# A nanobody against 4a-hydroxytetrahydrobiopterin dehydratase

We start with a 117-residue nanobody that sits across helices, strands and both chain ends of its target, a bacterial 4a-hydroxytetrahydrobiopterin dehydratase.

Target: MWKEEDNRLKRTFKFNDFQEAFAFMTRVAFLAESHNHHPNWSNVYNTVIIELTTHDTGNLITEKDRKLAAAIDAI

Starting nanobody: QVQLVESGGGLVQAGGSLRLSCAASGITFSDYRMAWYRQDPGKQRALVARIGIYGYTDYDDSVKGRFTISRDNAKNTVHLQMNSLKPEDTAVYYCNAVRYDLPEPYWGQGTQVTVSS

Predicted structure:
Amino acid sequence: MWKEEDNRLKRTFKFNDFQEAFAFMTRVAFLAESHNHHPNWSNVYNTVIIELTTHDTGNLITEKDRKLAAAIDAI
Amino acid sequence: QVQLVESGGGLVQAGGSLRLSCAASGITFSDYRMAWYRQDPGKQRALVARIGIYGYTDYDDSVKGRFTISRDNAKNTVHLQMNSLKPEDTAVYYCNAVRYDLPEPYWGQGTQVTVSS
């Protein structure tokens, strides 16, 4: 589930290994580009942390963030 | 045609266990994020658990530690192992399939789970 913290939507994803984590990130990258809205994210081995906020609004959560979060949840 | 067919529901005593299964046909199962939702009468369906195409899982807080979602891509099935059942878990449970690049979600017919005191 996405958490609202510090004016960001945050979610941590854990996978079985790096290969699955990286494949997931590649698909998120395509979604982000198609939405013209890109995450702040990190990956260590099997763990991916994604943070979503809208930079143009002074880093507030907007509908762009919620739409991308919903699309990521469908992967 | 696409079909999602749930099974494994029924009546069980509080503290008991059930295993729900959902068999999918008519889709490329490995491309779909699978989920279980549940619905009380008169309410909207609520997410219980989901499992992505790359194996991540996610649970509603009320079921964490008690329920486990799993998938078997070779058999085109998704399962929900429900342990330590409570009367509050009584609901109709629906199987859900979504592909991130398609607009149409698929739903099963639902299976009733009833947990008695």

Numbering runs sequentially along each chain. The binder's CDR2 lays Tyr54 and Tyr56 against a patch that includes target Phe13, Phe15 and Phe24, while its CDR3 rests Tyr100 near target Leu31 and Ala74. Binder Arg50 and Asp58 form salt bridges with target Asp73 and Arg11, respectively.

All structures and binding effects here are computed, with none tested experimentally. We compare each variant with the reference, meaning the best design so far.

## The CDR3 contact

We begin with Tyr100Ile, which replaces a ring lying against target Arg27, Leu31, Ala74 and Ile75. The predicted grip on the target loosens sharply. No reliable pose emerges, perhaps because a short, branched side chain cannot span the same surface.

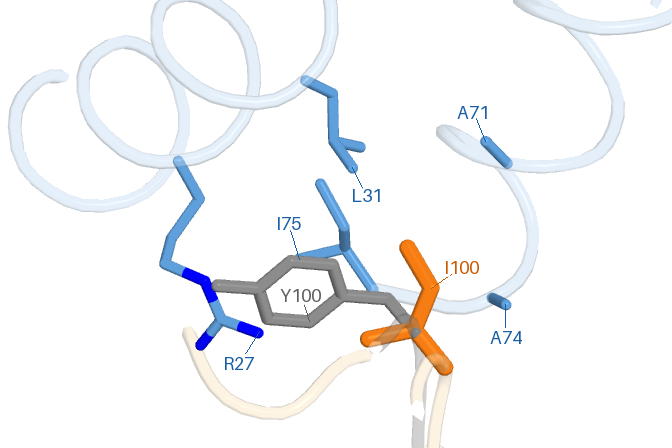
Tyr100Ile, with the old side chain gray, the new one orange, and target residues including Arg27, Leu31 and Ala74 blue. Dashes in these pictures mark polar contacts in a single prediction; some don't hold up in repeat predictions, and the text doesn't count them.

## Along CDR2

Arg50Pro replaces an arginine that pairs with target Asp73 but also sits near the positive target Arg11. From what the model says, this swap likely enhances binding. Proline only grazes target Arg11. Binder Tyr54 now leans on target Arg27, while binder Tyr56 loses its hydrogen bonds to the target backbone at Asp73 and Ile75. Relief of charge repulsion, together with proline's rigid shape, may outweigh those losses. This variant becomes the reference.

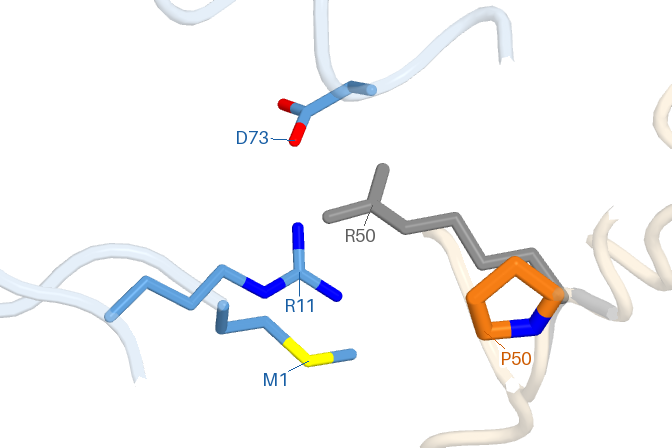
Arg50Pro beside target Met1, Arg11 and Asp73.

Gly55Leu adds a hydrophobic side chain where glycine just brushes target Glu20. When we assess binding, the variant is predicted to hold about as strongly as the reference. Leucine makes only glancing contact with target Asn16, and binder Tyr54 stops leaning on target Arg27. These polar neighbours seem to offer leucine little, and glycine stays.

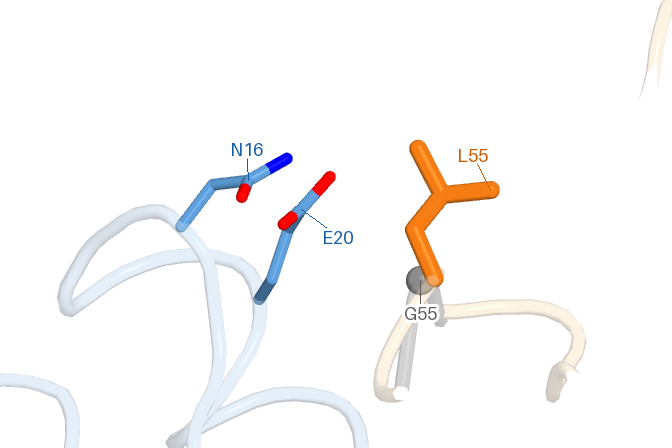
Gly55Leu beside target Asn16 and Glu20.

Now consider Tyr54Gln, at a ring nestled against target Phe15, Ala23, Phe24 and Arg27. On evaluation, this binder is expected to bind far more weakly than the reference. Its placement is uncertain, but a polar amide is probably a poor substitute on this largely hydrophobic patch.

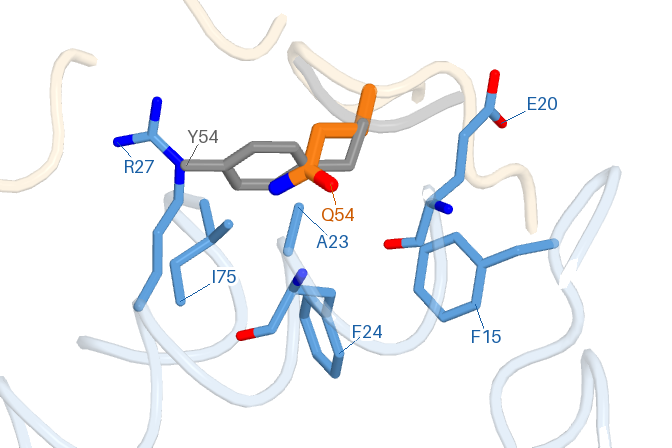
Tyr54Gln among target Phe15, Ala23, Phe24 and Arg27.

Tyr54Gly removes that same side chain altogether. Against the reference, it is predicted to leave a much poorer binder. There is no dependable pose to inspect, though glycine presumably leaves the patch uncovered and the loop more flexible.

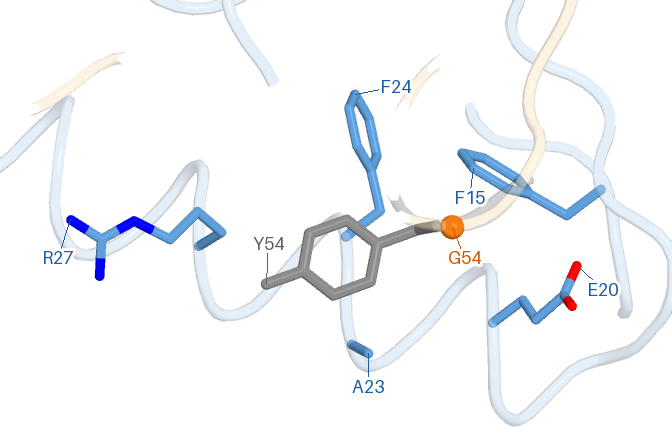
Tyr54Gly laid onto the earlier design's pose, near target Phe15, Ala23, Phe24 and Arg27.

Tyr56Lys changes a tyrosine that now hydrogen-bonds to target Arg11 and rests against it and target Phe13 and Phe15. The modelled grip loosens greatly. The binder finds no convincing position, possibly because lysine brings a positive charge close to target Arg11 and Lys14.

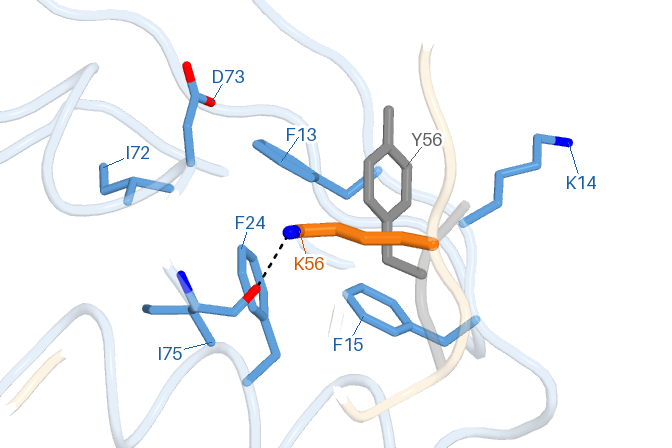
Tyr56Lys with target Phe13, Lys14, Phe15 and Phe24.

Tyr59Leu alters a residue that only skims target Met1. The model suggests that this likely diminishes binding, and it offers no trustworthy pose. So slight an original contact does not explain the result.

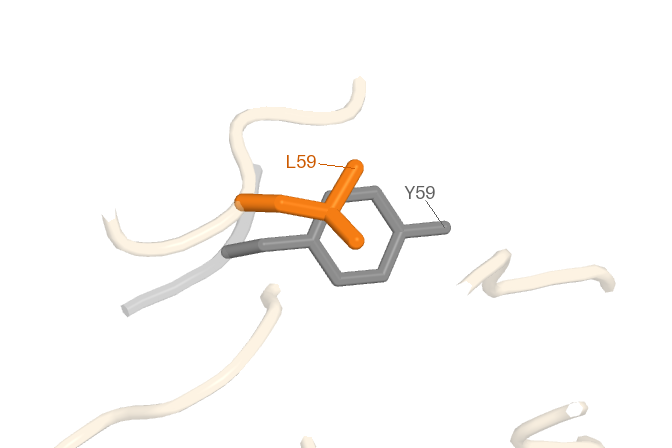
Tyr59Leu, with no target residue close enough to be drawn.

## The helical face and the phenylalanine patch

Back in CDR3, Tyr100Met replaces the ring that touches target Arg27, Leu31 and Ala74 in the reference. Assessed for binding, the variant is predicted to be weaker than the reference. Methionine keeps only the contact with target Leu31, suggesting that a slim hydrophobic chain does just part of the ring's job.

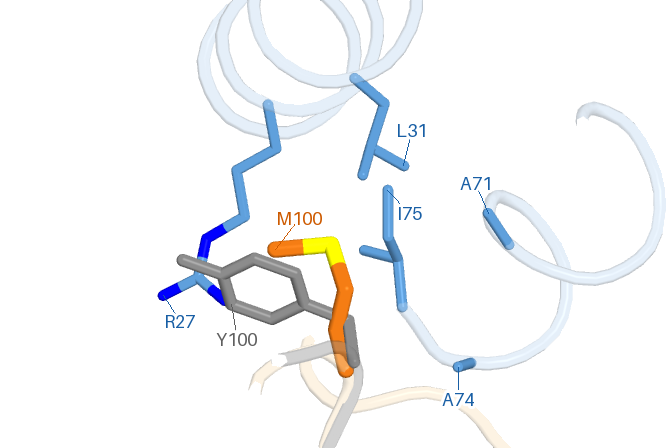
Tyr100Met near target Arg27, Leu31 and Ala74.

Tyr54Ser puts a small hydroxyl side chain in place of the ring on target Phe15, Ala23, Phe24 and Arg27. This binder is computed to bind far more weakly than the reference. Its pose is unresolved, but a hydroxyl alone apparently cannot stand in for tyrosine.

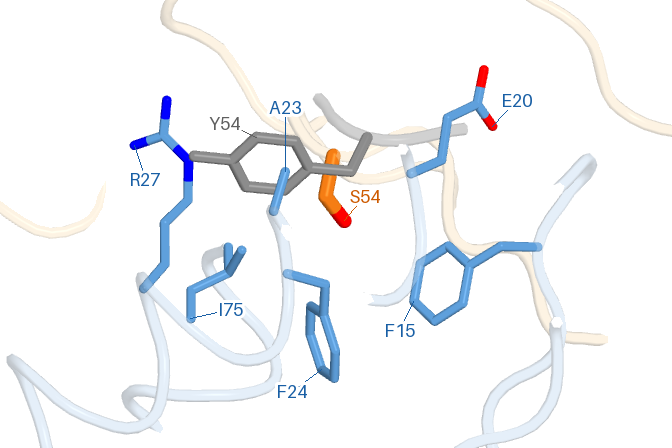
Tyr54Ser among target Phe15, Ala23, Phe24 and Arg27.

Tyr56Gly strips away the side chain that meets target Arg11, Phe13 and Phe15. Against the reference, it is predicted to make a better binder. Glycine itself hardly reaches target Lys14 and Phe15, but contacts appear around it. Binder Thr57 forms a backbone-to-backbone hydrogen bond with target Lys14, binder Pro50 settles on target Met1, and binder Asp61 makes a salt bridge with target Lys3. Meanwhile, binder Tyr100 comes off target Arg27.

Removing bulk may let the backbones approach each other, which a long lysine would not allow. The reference now carries Arg50Pro/Tyr56Gly.

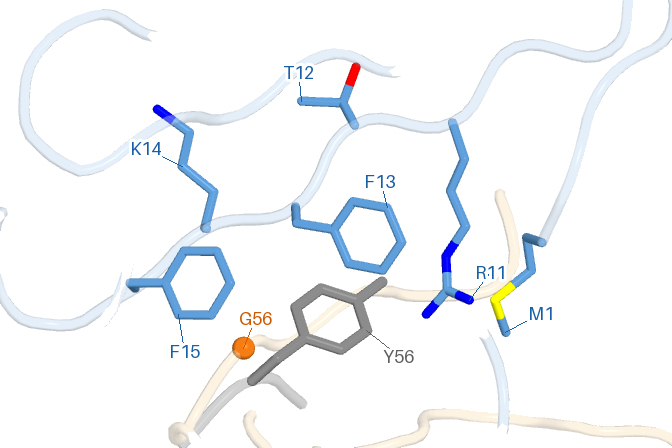
Tyr56Gly beside target Arg11, Phe13, Lys14 and Phe15.

On this background we revisit Tyr100Ile, with the tyrosine now contacting target Leu31, Ala71 and Ala74. The predicted grip slackens severely, again without a reliable pose. Taken with methionine, this suggests that the site needs a broad ring, and that hydrophobicity alone is insufficient.

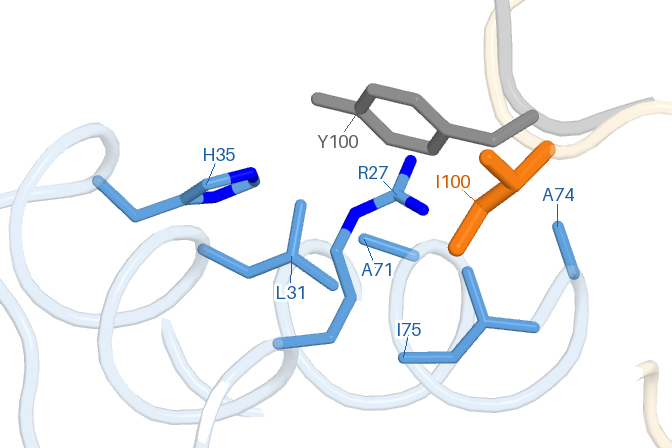
Tyr100Ile laid onto the earlier design's pose, near target Leu31, Ala71 and Ala74.

## Around the target's amino terminus

Pro50Ala replaces the proline resting on target Met1. According to the model, it likely diminishes binding a great deal, and the binder cannot be placed with confidence. Alanine is also uncharged, so losing arginine's charge is probably not the whole story here. Proline's ring or its restraint on the backbone seems to matter.

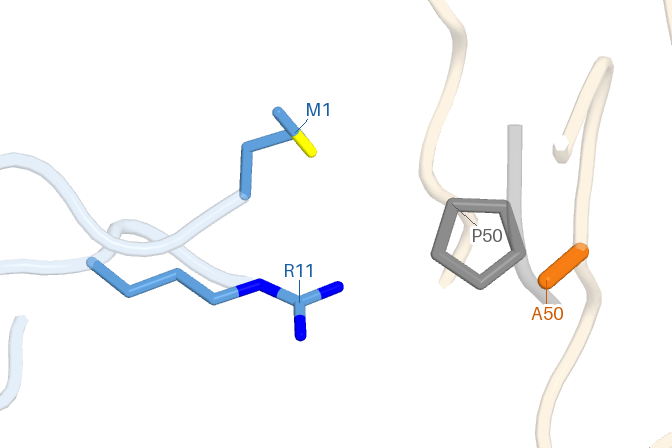
Pro50Ala beside target Met1 and Arg11.

Asp58Gly removes an aspartate that touches target Met1, hydrogen-bonds to its backbone and forms a salt bridge with target Arg11. In the computed assessment, the variant binds much less strongly than the reference. No clear pose results, plausibly because the carboxylate anchors this part of the interface.

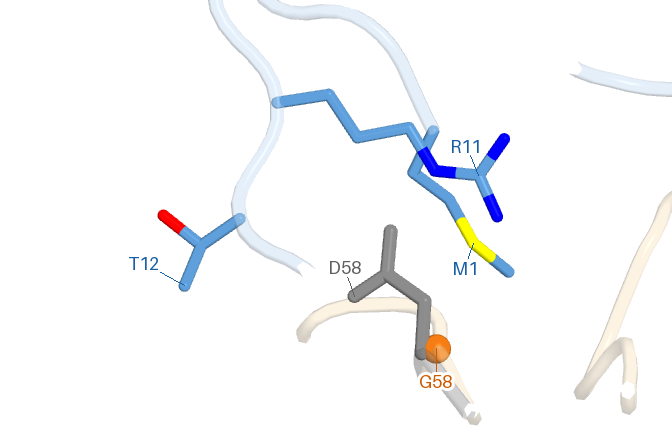
Asp58Gly laid onto the earlier design's pose, near target Met1, Arg11 and Thr12.

## The CDR2 turn

Tyr54Arg puts a positive side chain where the ring now meets target Ala23, Phe24 and Arg27. Once evaluated, this binder is expected to bind far more weakly than the reference. It adopts a different pose, with the new arginine near the like-charged target Arg11. Repulsion may contribute, but the loss of the aromatic ring is common to every swap tried here.

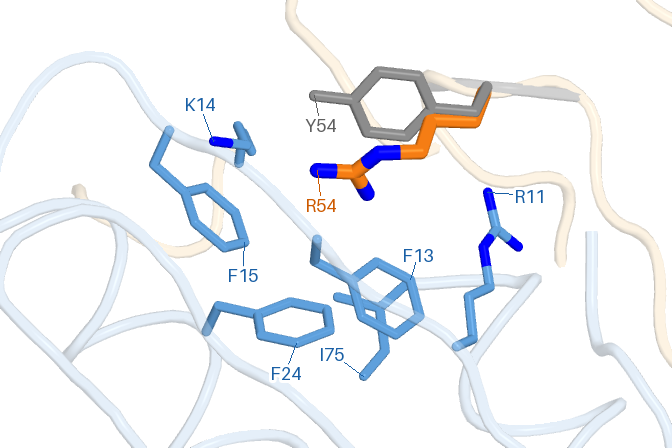
Tyr54Arg with the old binder laid onto the new pose, near target Arg11, Phe13 and Phe15.

Gly52Tyr adds a ring where glycine lightly brushes target Ile75. Against the reference, the prediction is a far poorer binder. With no credible pose, we can only infer that the ring may crowd the target's carboxyl end.

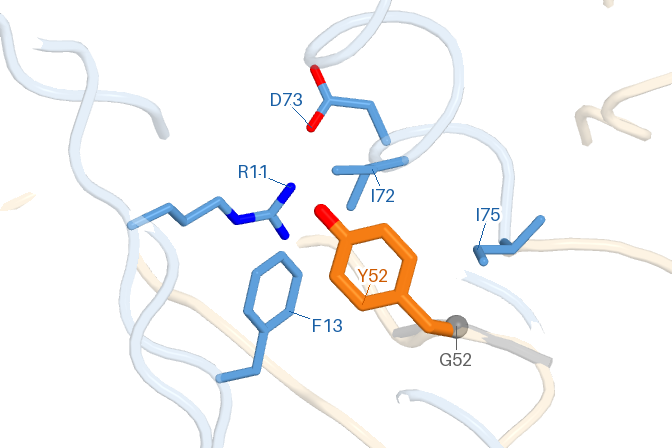
Gly52Tyr laid onto the earlier design's pose, near target Arg11, Phe13 and Ile75.

Gly55Arg changes a glycine that now sits at the fringe of target Lys14, Phe15 and Glu20. The modelled grip tightens. Arginine lies against target Glu20 and forms a salt bridge with it, while binder Asp58 gains packing against target Arg11. A complementary charge likely supplies what leucine could not, and the swap is kept.

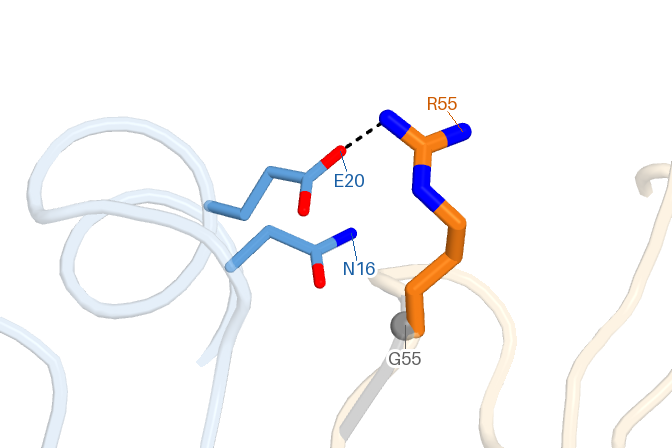
Gly55Arg beside target Asn16 and Glu20.

## The whole interface

The best design overall is Arg50Pro/Gly55Arg/Tyr56Gly. It is predicted to bind far better than the start, with moderate confidence in the modelled interface.

Final nanobody: QVQLVESGGGLVQAGGSLRLSCAASGITFSDYRMAWYRQDPGKQRALVAPIGIYRGTDYDDSVKGRFTISRDNAKNTVHLQMNSLKPEDTAVYYCNAVRYDLPEPYWGQGTQVTVSS

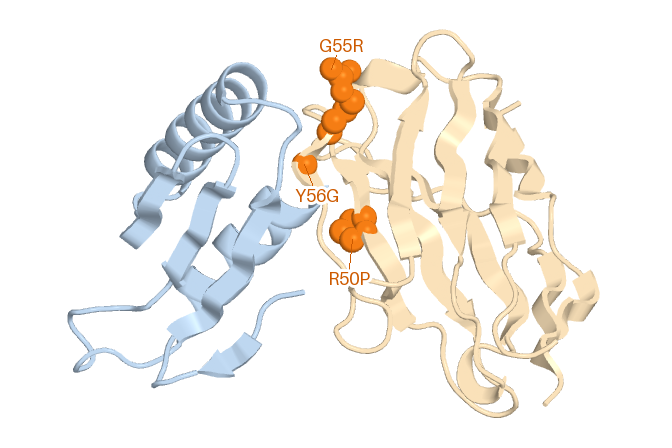
The final complex, with the target pale blue, the binder pale orange and the Arg50Pro/Gly55Arg/Tyr56Gly changes as orange spheres.

So what does this target want? The predictions favor tyrosine rings at binder position 54, against target Ala23, Phe24 and Arg27, and at position 100, against target Leu31 and Ala74. They favor matched charges around those rings: binder Arg55 with target Glu20, binder Asp58 with target Arg11, and binder Asp61 with target Lys3, although position 61 is never varied.

They also favor a close-fitting CDR2, with proline at 50 and glycines at 52 and 56, in which binder Ile53 and Thr57 make backbone hydrogen bonds to target Ile75 and Lys14. They argue against trading the binder's tyrosines at 54, 59 or 100 for nonaromatic residues, adding bulk at 52 or 56, and placing positive charge near target Arg11.